# Minibinder variants against a Clostridia HTH marR-type domain-containing protein

Target sequence: MNGIEFLSDSAKLYQNTVMPVCKKYGLTYMEFSVLMFLYNNPQYNTAAQVVAMRHIAKSHVSVSVNSLMEKGLLSGEKCPDKRITRLSVTENGASVAKNGRAAQKEFAEILCGGFSARERETFLTLLNKMGANVADYFNVKRSGYSG

Starting binder: MLEKILKLIKEEAKSVIRKFLGGNPEIAEILVKAVDKGDIFDIIDFTFDIAKILKKKGGNEESQAELIILLALAVMYIIEKEEEKEKK

Predicted complex (target, then binder):
């Protein structure tokens, strides 16, 4: 398995899984991502904060925020600093975000499709063991055991 | 189990953030805080954003494995959390 190919294909699967919600509400994938971030993180409500979270995609955030406001999914309140607008997800935006949430969960179900209950339990157990081994390694190294 | 898995997800995501965004510590700290309080799907979005960087730069195998583990942990956390809701 090529790791980059797997990650790229998984990202495409995620986009395809959320795309029906995007199409239903006339959203691009970036607009959807911005809406979901603001819906899930109300403590972060400016375009600059969204850019920080989506560091790689910063050139499209401003266009997406404006588009979401035009669609009635976000609202903006200007602060006394004229270059800062505080964003809120509207009632319509929250309704869209809830449908987006269901689609995001479907992505996880597809990626783990075909797993038996025993296979899922084994997978989690093995991941826990790997995590514990990594933690034990760095605890020995960081703590400098004097035992 | 779900608490241990979530803790591992958050620690791994913070490690990746500091590795790839450590050149801008102010942005990195915002993301670290978002990971601690944020939604699991924000971690998945971040994972795919970093994978784009690795694809462009011809990523190294260690960084690829780190992102694959992060994705696998996040997905399994989602599945197990949904099953807990159904069993109550």
């Amino acid at each position: 398995m090529n790791g980059i190919e797997f990650l790229s294909d998984s990202a495409k699967l995620y986009q395809n899984t959320v795309m029906p919600v995007c199409k239903k509400y006339g959203l691009t994938y970036m607009e959807f991502s911005v809406l979901m971030f603001l819906y899930n993180n109300p403590q972060y409500n400016t375009a600059a904060q969204v850019v920080a979270m989506r560091h790689i995609a910063k050139s499209h955030v401003s266009v997406s925020v404006n588009s979401l406001m035009e669609k009635g999914l976000l609202s903006g309140e200007k602060c006394p600093d004229k270059r800062i607008t505080r964003l809120s997800v509207t009632e319509n935006g929250a309704s869209v975000a809830k449908n987006g949430r269901a689609a995001q969960k479907e992505f996880a179900e597809i990626l783990c499709g075909g797993f038996s209950a025993r296979e899922r339990e084994t997978f989690l157990t093995l991941l826990n063991k790997m995590g514990a081994n990594v933690a034990d390694y760095f605890n020995v190294k960081r703590s400098g055991y004097s035992g | 189990m779900l608490e241990k898995i979530l803790k591992l997800i958050k620690e791994e995501a913070k490690s990746v953030i500091r590795k790839f965004l450590g050149g801008n510590p102010e942005i990195a700290e915002i993301l670290v805080k978002a990971v601690d309080k944020g939604d699991i799907f924000d971690i998945i979005d971040f994972t795919f954003d970093i994978a784009k960087i690795l694809k462009k730069k011809g990523g190294n195998e260690e960084s690829q494995a780190e992102l694959i583990i992060l994705l696998a942990l996040a997905v399994m956390y989602i599945i197990e959390k949904e099953e807990e809701k159904e069993k109550k």

All structures and outcomes here are unverified computational predictions, not measurements.

## Leu31Met, Asp49Thr, Leu54Gln, Glu82Lys

Computationally, the binder carrying these mutations bound less well than the starting design, which served as the first template. Leu31 had rested against target Ala52 and Met53, while Leu54 grazed target Ile4. Asp49 and Glu82 had formed salt bridges with target Arg54 and Lys105. The variant could not be placed reliably. Removing both acids, and putting a positive charge near Lys105, may have hurt, but no mutation was isolated.

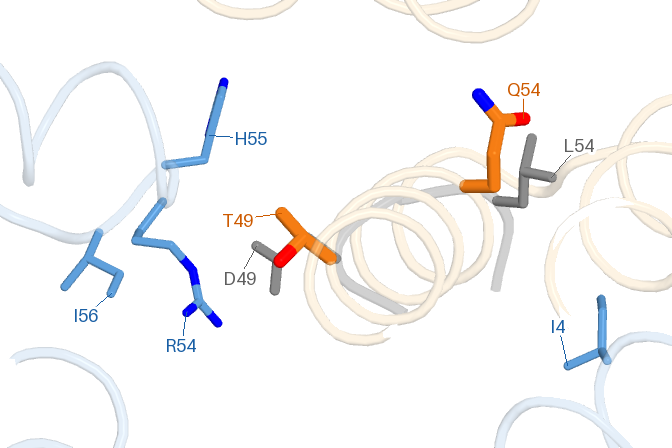
Asp49Thr and Leu54Gln (old side chains gray, new orange) with target Ile4, Arg54, His55 and Ile56 (blue). Here and below, any dashes link polar atoms that lie close in one sampled model; the text goes by what most predictions agree on, which may be fewer bonds.

## Ile27Val, Phe48Met, Leu67Tyr, Glu82Phe

Following these mutations, predicted binding was sharply reduced. In helix 3, Phe48 had lain against target Ser10, Ala11, Tyr14 and Phe107. Ile27, Leu67 and Glu82 had met target Ala52, Leu7 and Lys105, respectively. No dependable complex emerged, and the lost aromatic ring and lost salt bridge were both plausible causes.

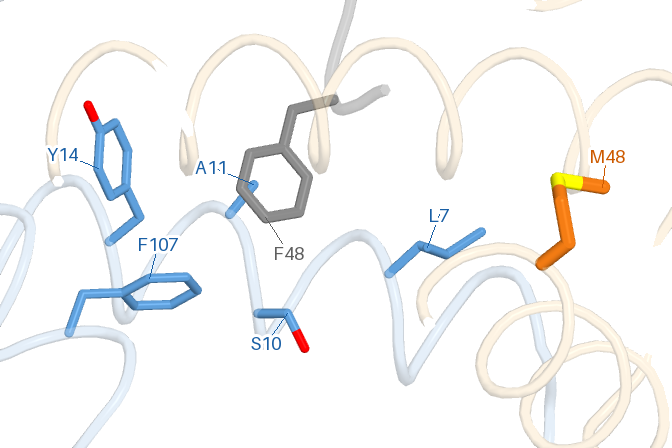
Phe48Met, overlaid on the earlier pose, with target Leu7, Ser10, Ala11, Tyr14 and Phe107.

## Ile68Trp

Against the template, Ile68Trp came out worse in predicted binding. Ile68, in helix 4, had fitted against target Gly3, Phe6 and Leu7. The variant's placement was uncertain, perhaps because the bulky indole could not sit so close to the target helix.

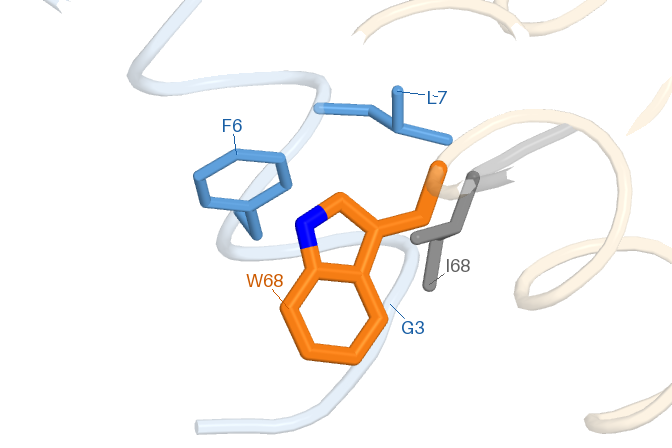
Ile68Trp beside target Gly3, Phe6 and Leu7.

## Ala34Val

The predicted effect of Ala34Val on binding was favorable. In helix 2, alanine had scarcely reached target Tyr44 and Met53. Valine contacted both, and binder Ile30 also gained contact with Met53. The added methyl groups probably filled spare hydrophobic space. This variant became the template.

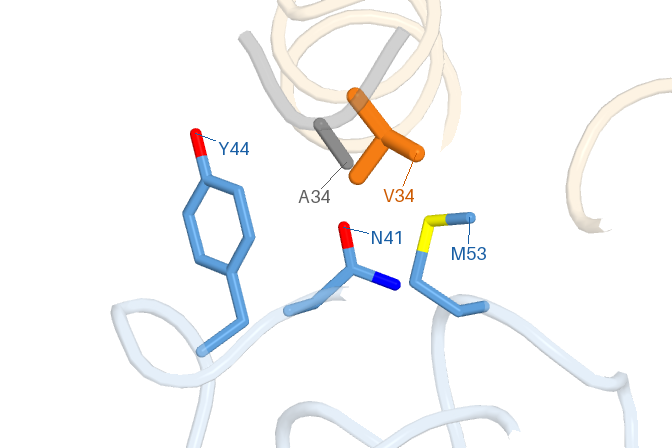
Ala34Val with target Asn41, Tyr44 and Met53.

## Phe41Met

In the model, the Phe41Met binder compared very unfavorably with the template. Phe41, in helix 3, had leaned on target Arg101 and Gln104, and the variant had no reliable binding position. A flat, rigid ring probably supported these long polar side chains better than flexible methionine could.

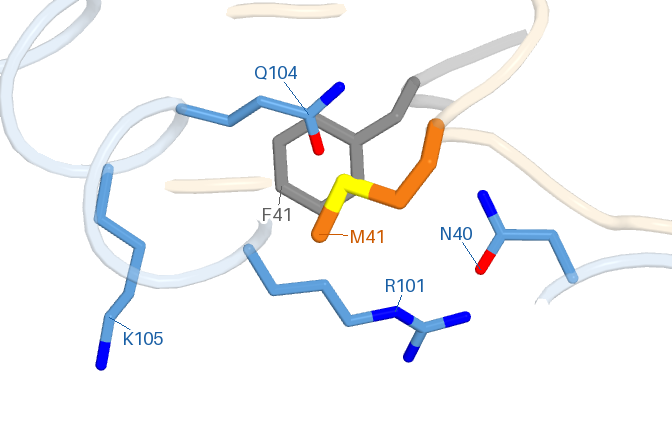
Phe41Met among target Asn40, Arg101, Gln104 and Lys105.

## Ile79Val

After Ile79Val, predicted binding was essentially unaltered. Valine kept this helix 4 position's contacts with target Ala108, Cys112 and Arg120, suggesting that isoleucine's extra carbon was dispensable. The template retained Ile79.

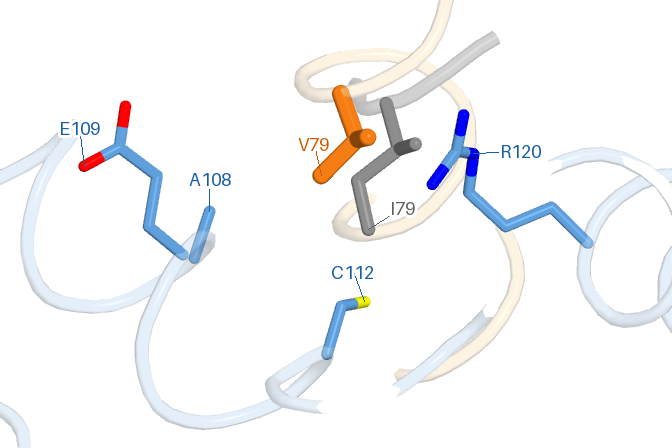
Ile79Val with target Ala108, Glu109, Cys112 and Arg120.

## Lys55Leu

Lys55Leu was computed to bind worse than the template. Lys55, in helix 3, had lain along target Ile4 and hydrogen-bonded to target Ser8. Leucine preserved only the nonpolar contact. The missing hydrogen bond may explain the decline, which came despite binder Ile44 and Ile68 newly reaching target Tyr14 and Gly3.

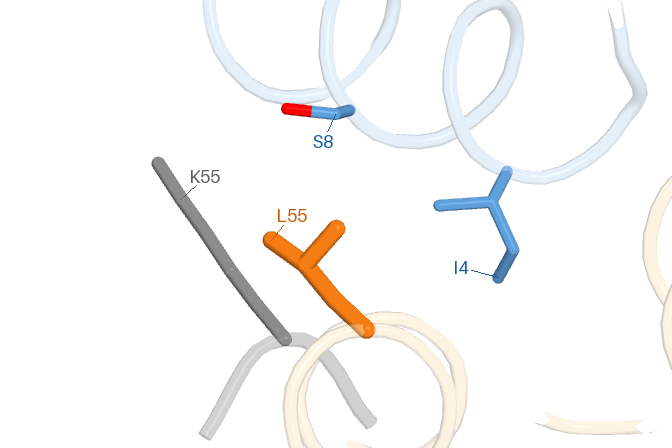
Lys55Leu beside target Ile4 and Ser8.

## Leu71Tyr

The modelled effect of Leu71Tyr was detrimental. From helix 4, leucine had contacted target Phe107 and Leu111. Tyrosine kept Leu111, left Phe107, reached Phe6 and Leu7, and hydrogen-bonded to Ser10. Elsewhere, some contacts formed, but binder Val34 lost target Met53, Phe41 lost target Arg101, and Asp45 lost its hydrogen bond to target Tyr14. The larger ring apparently bought local contacts by shifting the wider interface.

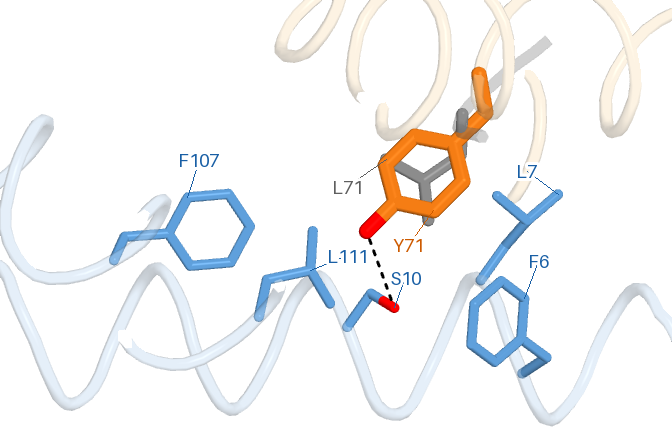
Leu71Tyr with target Phe6, Leu7, Ser10, Phe107 and Leu111.

## Ile78Met

Computationally, the Ile78Met binder bound less well than the template. This helix 4 side chain moved from target Ala108 to Lys105, and binder Ile30 lost target Met53. A compact, branched residue seemed better suited to the surface around Ala108.

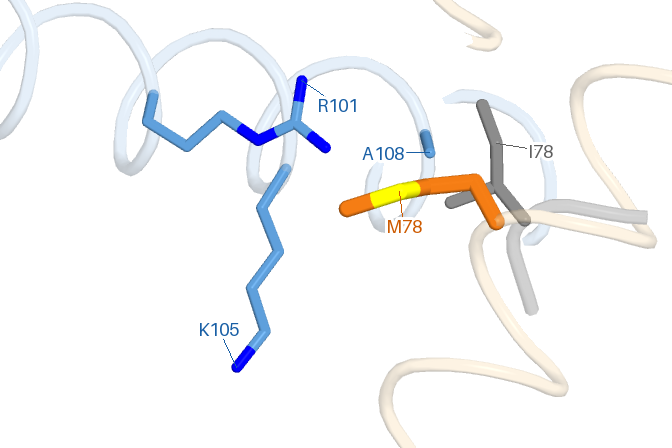
Ile78Met near target Arg101, Lys105 and Ala108.

## Leu31Glu, Lys37Leu, Asp45His, Leu67Arg

With these mutations, predicted binding fell steeply. Leu31 and Leu67 had covered target Met53 and Leu7, while Lys37 had no consistent partner. Asp45 had hydrogen-bonded to target Tyr14 and formed a salt bridge with Arg54. The complex could not be modelled with confidence. Placing charges against hydrophobic residues and removing the acid could each have contributed.

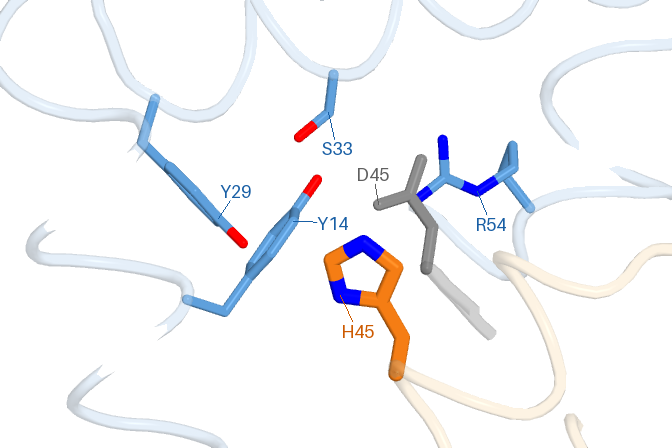
Asp45His with target Tyr14, Tyr29, Ser33 and Arg54.

## Lys10Arg, Leu31Pro

Relative to the template, this pair improved predicted binding. Position 10, in helix 1, had no persistent target contact before or after. Pro31 kept leucine's contact with target Met53. Binder Ile30 moved from Met53 to target Gln49, Val34 gained target Phe37, and Asp49 lay against target Arg54, while Phe41 lost target Arg101. Proline's constrained backbone may have reseated helix 2, although neither mutation was tested alone. Both entered the template.

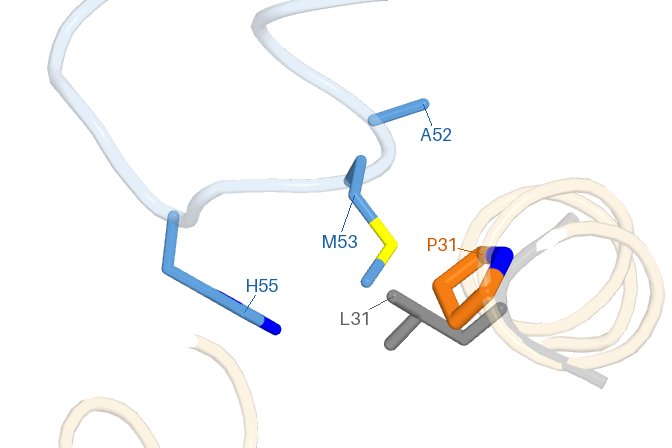
Leu31Pro beside target Ala52, Met53 and His55.

## Asp42Gly

The predicted effect of Asp42Gly was strongly detrimental. Asp42, in helix 3, had hydrogen-bonded to Asn41 in a target loop. Glycine made no lasting contact, and the salt bridge from binder Asp45 to target Arg54 also disappeared. Losing a polar anchor while adding backbone flexibility probably loosened this region.

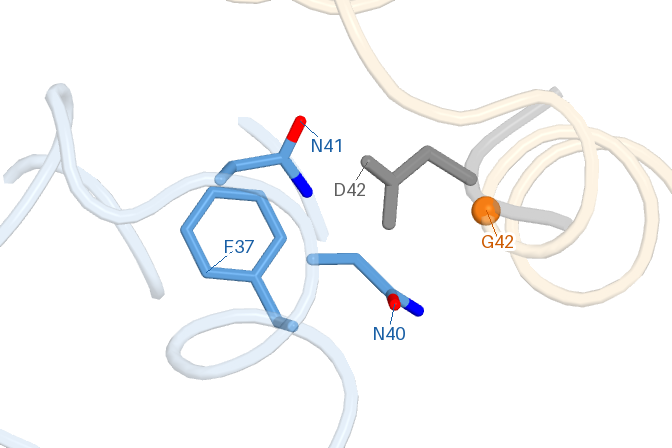
Asp42Gly with target Phe37, Asn40 and Asn41.

## Phe41Leu, Ala51Val, Ile68Glu, Glu80Ile

In the model, this variant bound far less well than the template. Phe41 had contacted target Gln104 and Lys105, Ala51 target Leu7, and Glu80 target Leu124. The Ile68 mutation put an acid where the binder had met target Gly3, Phe6 and Leu7. No trustworthy arrangement resulted. Earlier replacements of Phe41 and Ile68 had each fared poorly, making both suspects here.

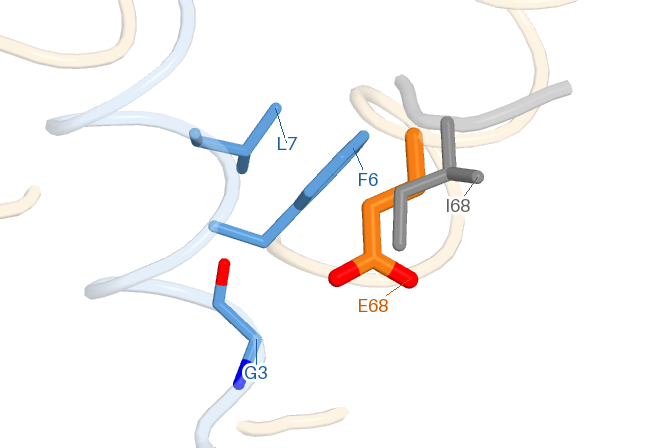
Ile68Glu facing target Gly3, Phe6 and Leu7.

## Asp45His

Following Asp45His alone, predicted binding was reduced. Histidine contacted and hydrogen-bonded to target Tyr14 and Arg54, but the helix 3 aspartate's salt bridge was gone, and binder Asp49 no longer lay against Arg54. The arginine seemed to prefer a negative partner to a largely neutral one.

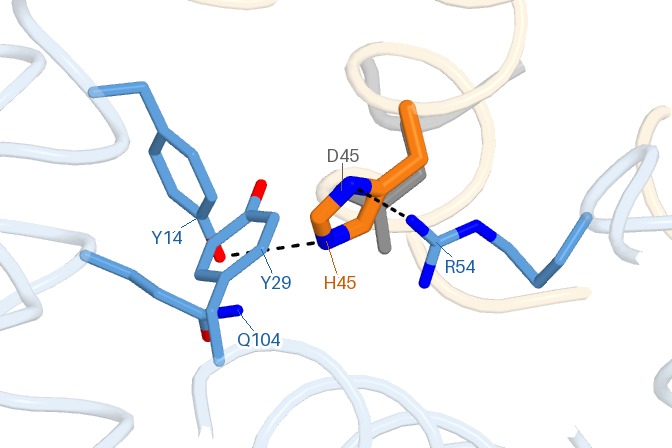
Asp45His with target Tyr14, Tyr29, Arg54 and Gln104.

## Leu8Thr, Leu54Tyr, Leu67Lys, Val75Trp

This combination was computed to bind much worse than the template. Leu8 had only brushed the target, whereas Leu54 and Leu67 had covered target Ile4 and Leu7, and Val75 had nestled against target Ala108 and Leu111. The variant's position remained unresolved. Crowding by the aromatics or a charge beside Leu7 might have been responsible.

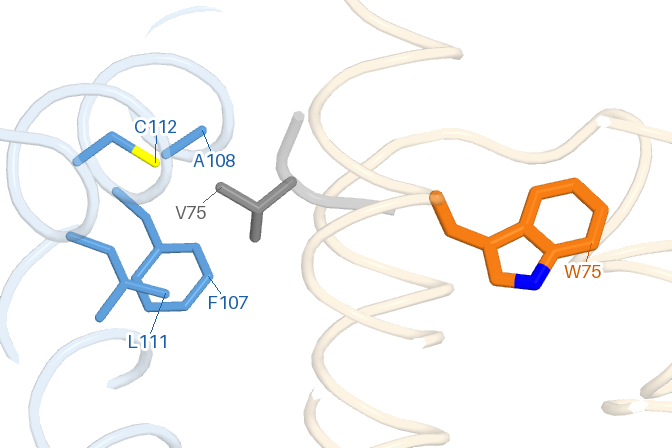
Val75Trp, overlaid on the earlier pose, with target Phe107, Ala108, Leu111 and Cys112.

## Leu8Trp, Ile44Trp, Asp45Pro, Ala51Met

The modelled effect of these mutations was severely detrimental. Leu8 had skimmed target Asn128, Gly131 and Ala132, Ile44 had grazed target Phe107, and Ala51 had contacted target Leu7. No convincing complex was obtained. Proline removed the acid paired with target Arg54 and may have distorted helix 3, while the other mutations all added bulk. Their effects could not be separated.

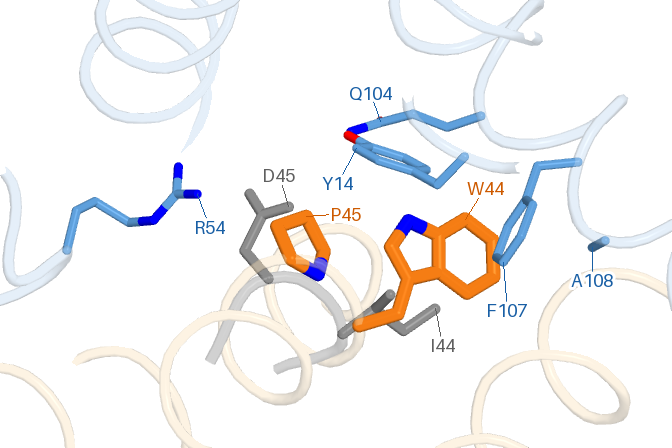
Ile44Trp and Asp45Pro with target Tyr14, Arg54, Gln104, Phe107 and Ala108.

## Ile78Val

Computationally, the Ile78Val binder compared favorably with the template. Valine kept the contact with target Ala108 that methionine had lost, consistent with a preference for short, branched side chains. The only other change was that binder Asp49 no longer lay against target Arg54, so the contacts did not explain the gain. Val78 was carried forward.

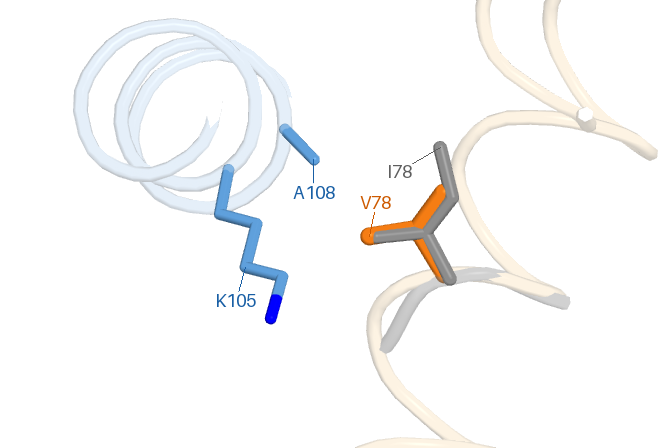
Ile78Val beside target Lys105 and Ala108.

## Ile50Met, Gln64Glu, Val75Thr, Ile79Val

Following these mutations, predicted binding was enhanced. Position 50 remained without a stable target partner. Glu64 stayed against target Gly3 and Ile4 but lost glutamine's hydrogen bond to the Ile4 backbone. Thr75, similar in shape to valine, retained target Ala108 and Leu111, and Val79 kept isoleucine's contacts. Binder Leu71 and Val78 gained target Phe107 and Lys105, respectively, suggesting that helix 4 settled more closely. Ile79Val had been neutral on an earlier template, and no single mutation could be credited. All were kept.

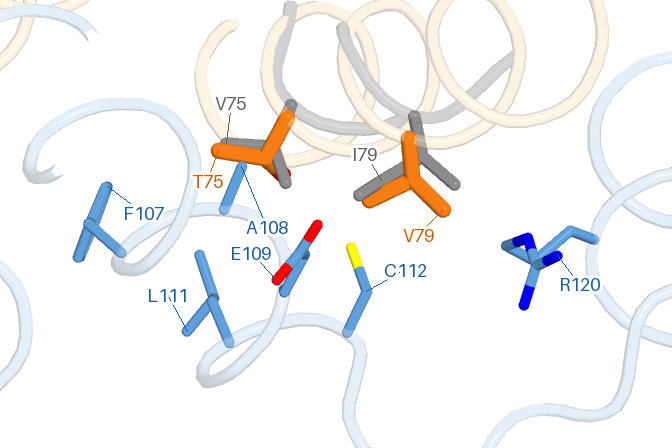
Ile79Val and Val75Thr with target Phe107, Ala108, Glu109, Leu111, Cys112 and Arg120.

## The resulting design

The best design carried Lys10Arg, Leu31Pro, Ala34Val, Ile50Met, Gln64Glu, Val75Thr, Ile78Val and Ile79Val. It was predicted to bind far better than the starting design, with a confidently modelled interface.

Final binder: MLEKILKLIREEAKSVIRKFLGGNPEIAEIPVKVVDKGDIFDIIDFTFDMAKILKKKGGNEESEAELIILLALATMYVVEKEEEKEKK

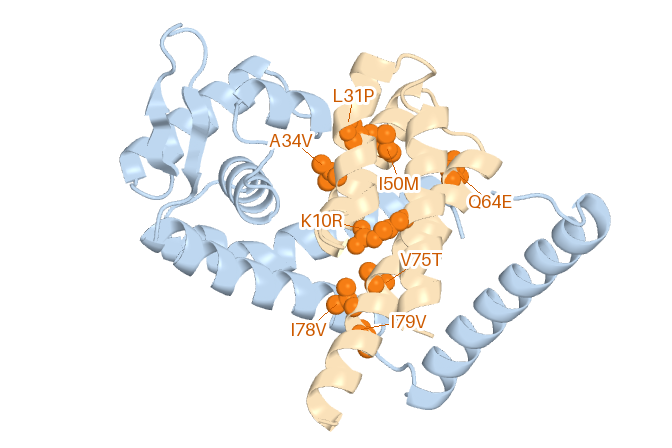
The final complex, with the target pale blue, the binder pale orange and mutated side chains as orange spheres.

## What the predictions favored for this target

In binder helix 4, the predictions favored aliphatic Ile68 and Leu71 against target Phe6, Leu7, Phe107 and Leu111, with compact, branched residues at 75, 78 and 79 around target Ala108. In helix 2, they favored valine over alanine at 34, against target Tyr44 and Met53.

Helix 3 did best with an aromatic at 41 beside target Arg101 and Gln104, a hydrogen-bonding aspartate at 42 for target Asn41, and an acid at 45 for target Arg54. Lysine also outperformed leucine at 55, near target Ile4 and Ser8. Binder Phe48 and Leu67, and the salt-bridging Asp49 and Glu82, remained in the interface, but were only tested in combinations.

The changes to avoid were bulky aromatics at 68 or 71, methionine at 41 or 78, and loss of either aspartate at 42 or 45. Less certainly, the predictions disfavored charges against target Leu7. Additional contacts were not enough when they came at the cost of a salt bridge or the fit elsewhere.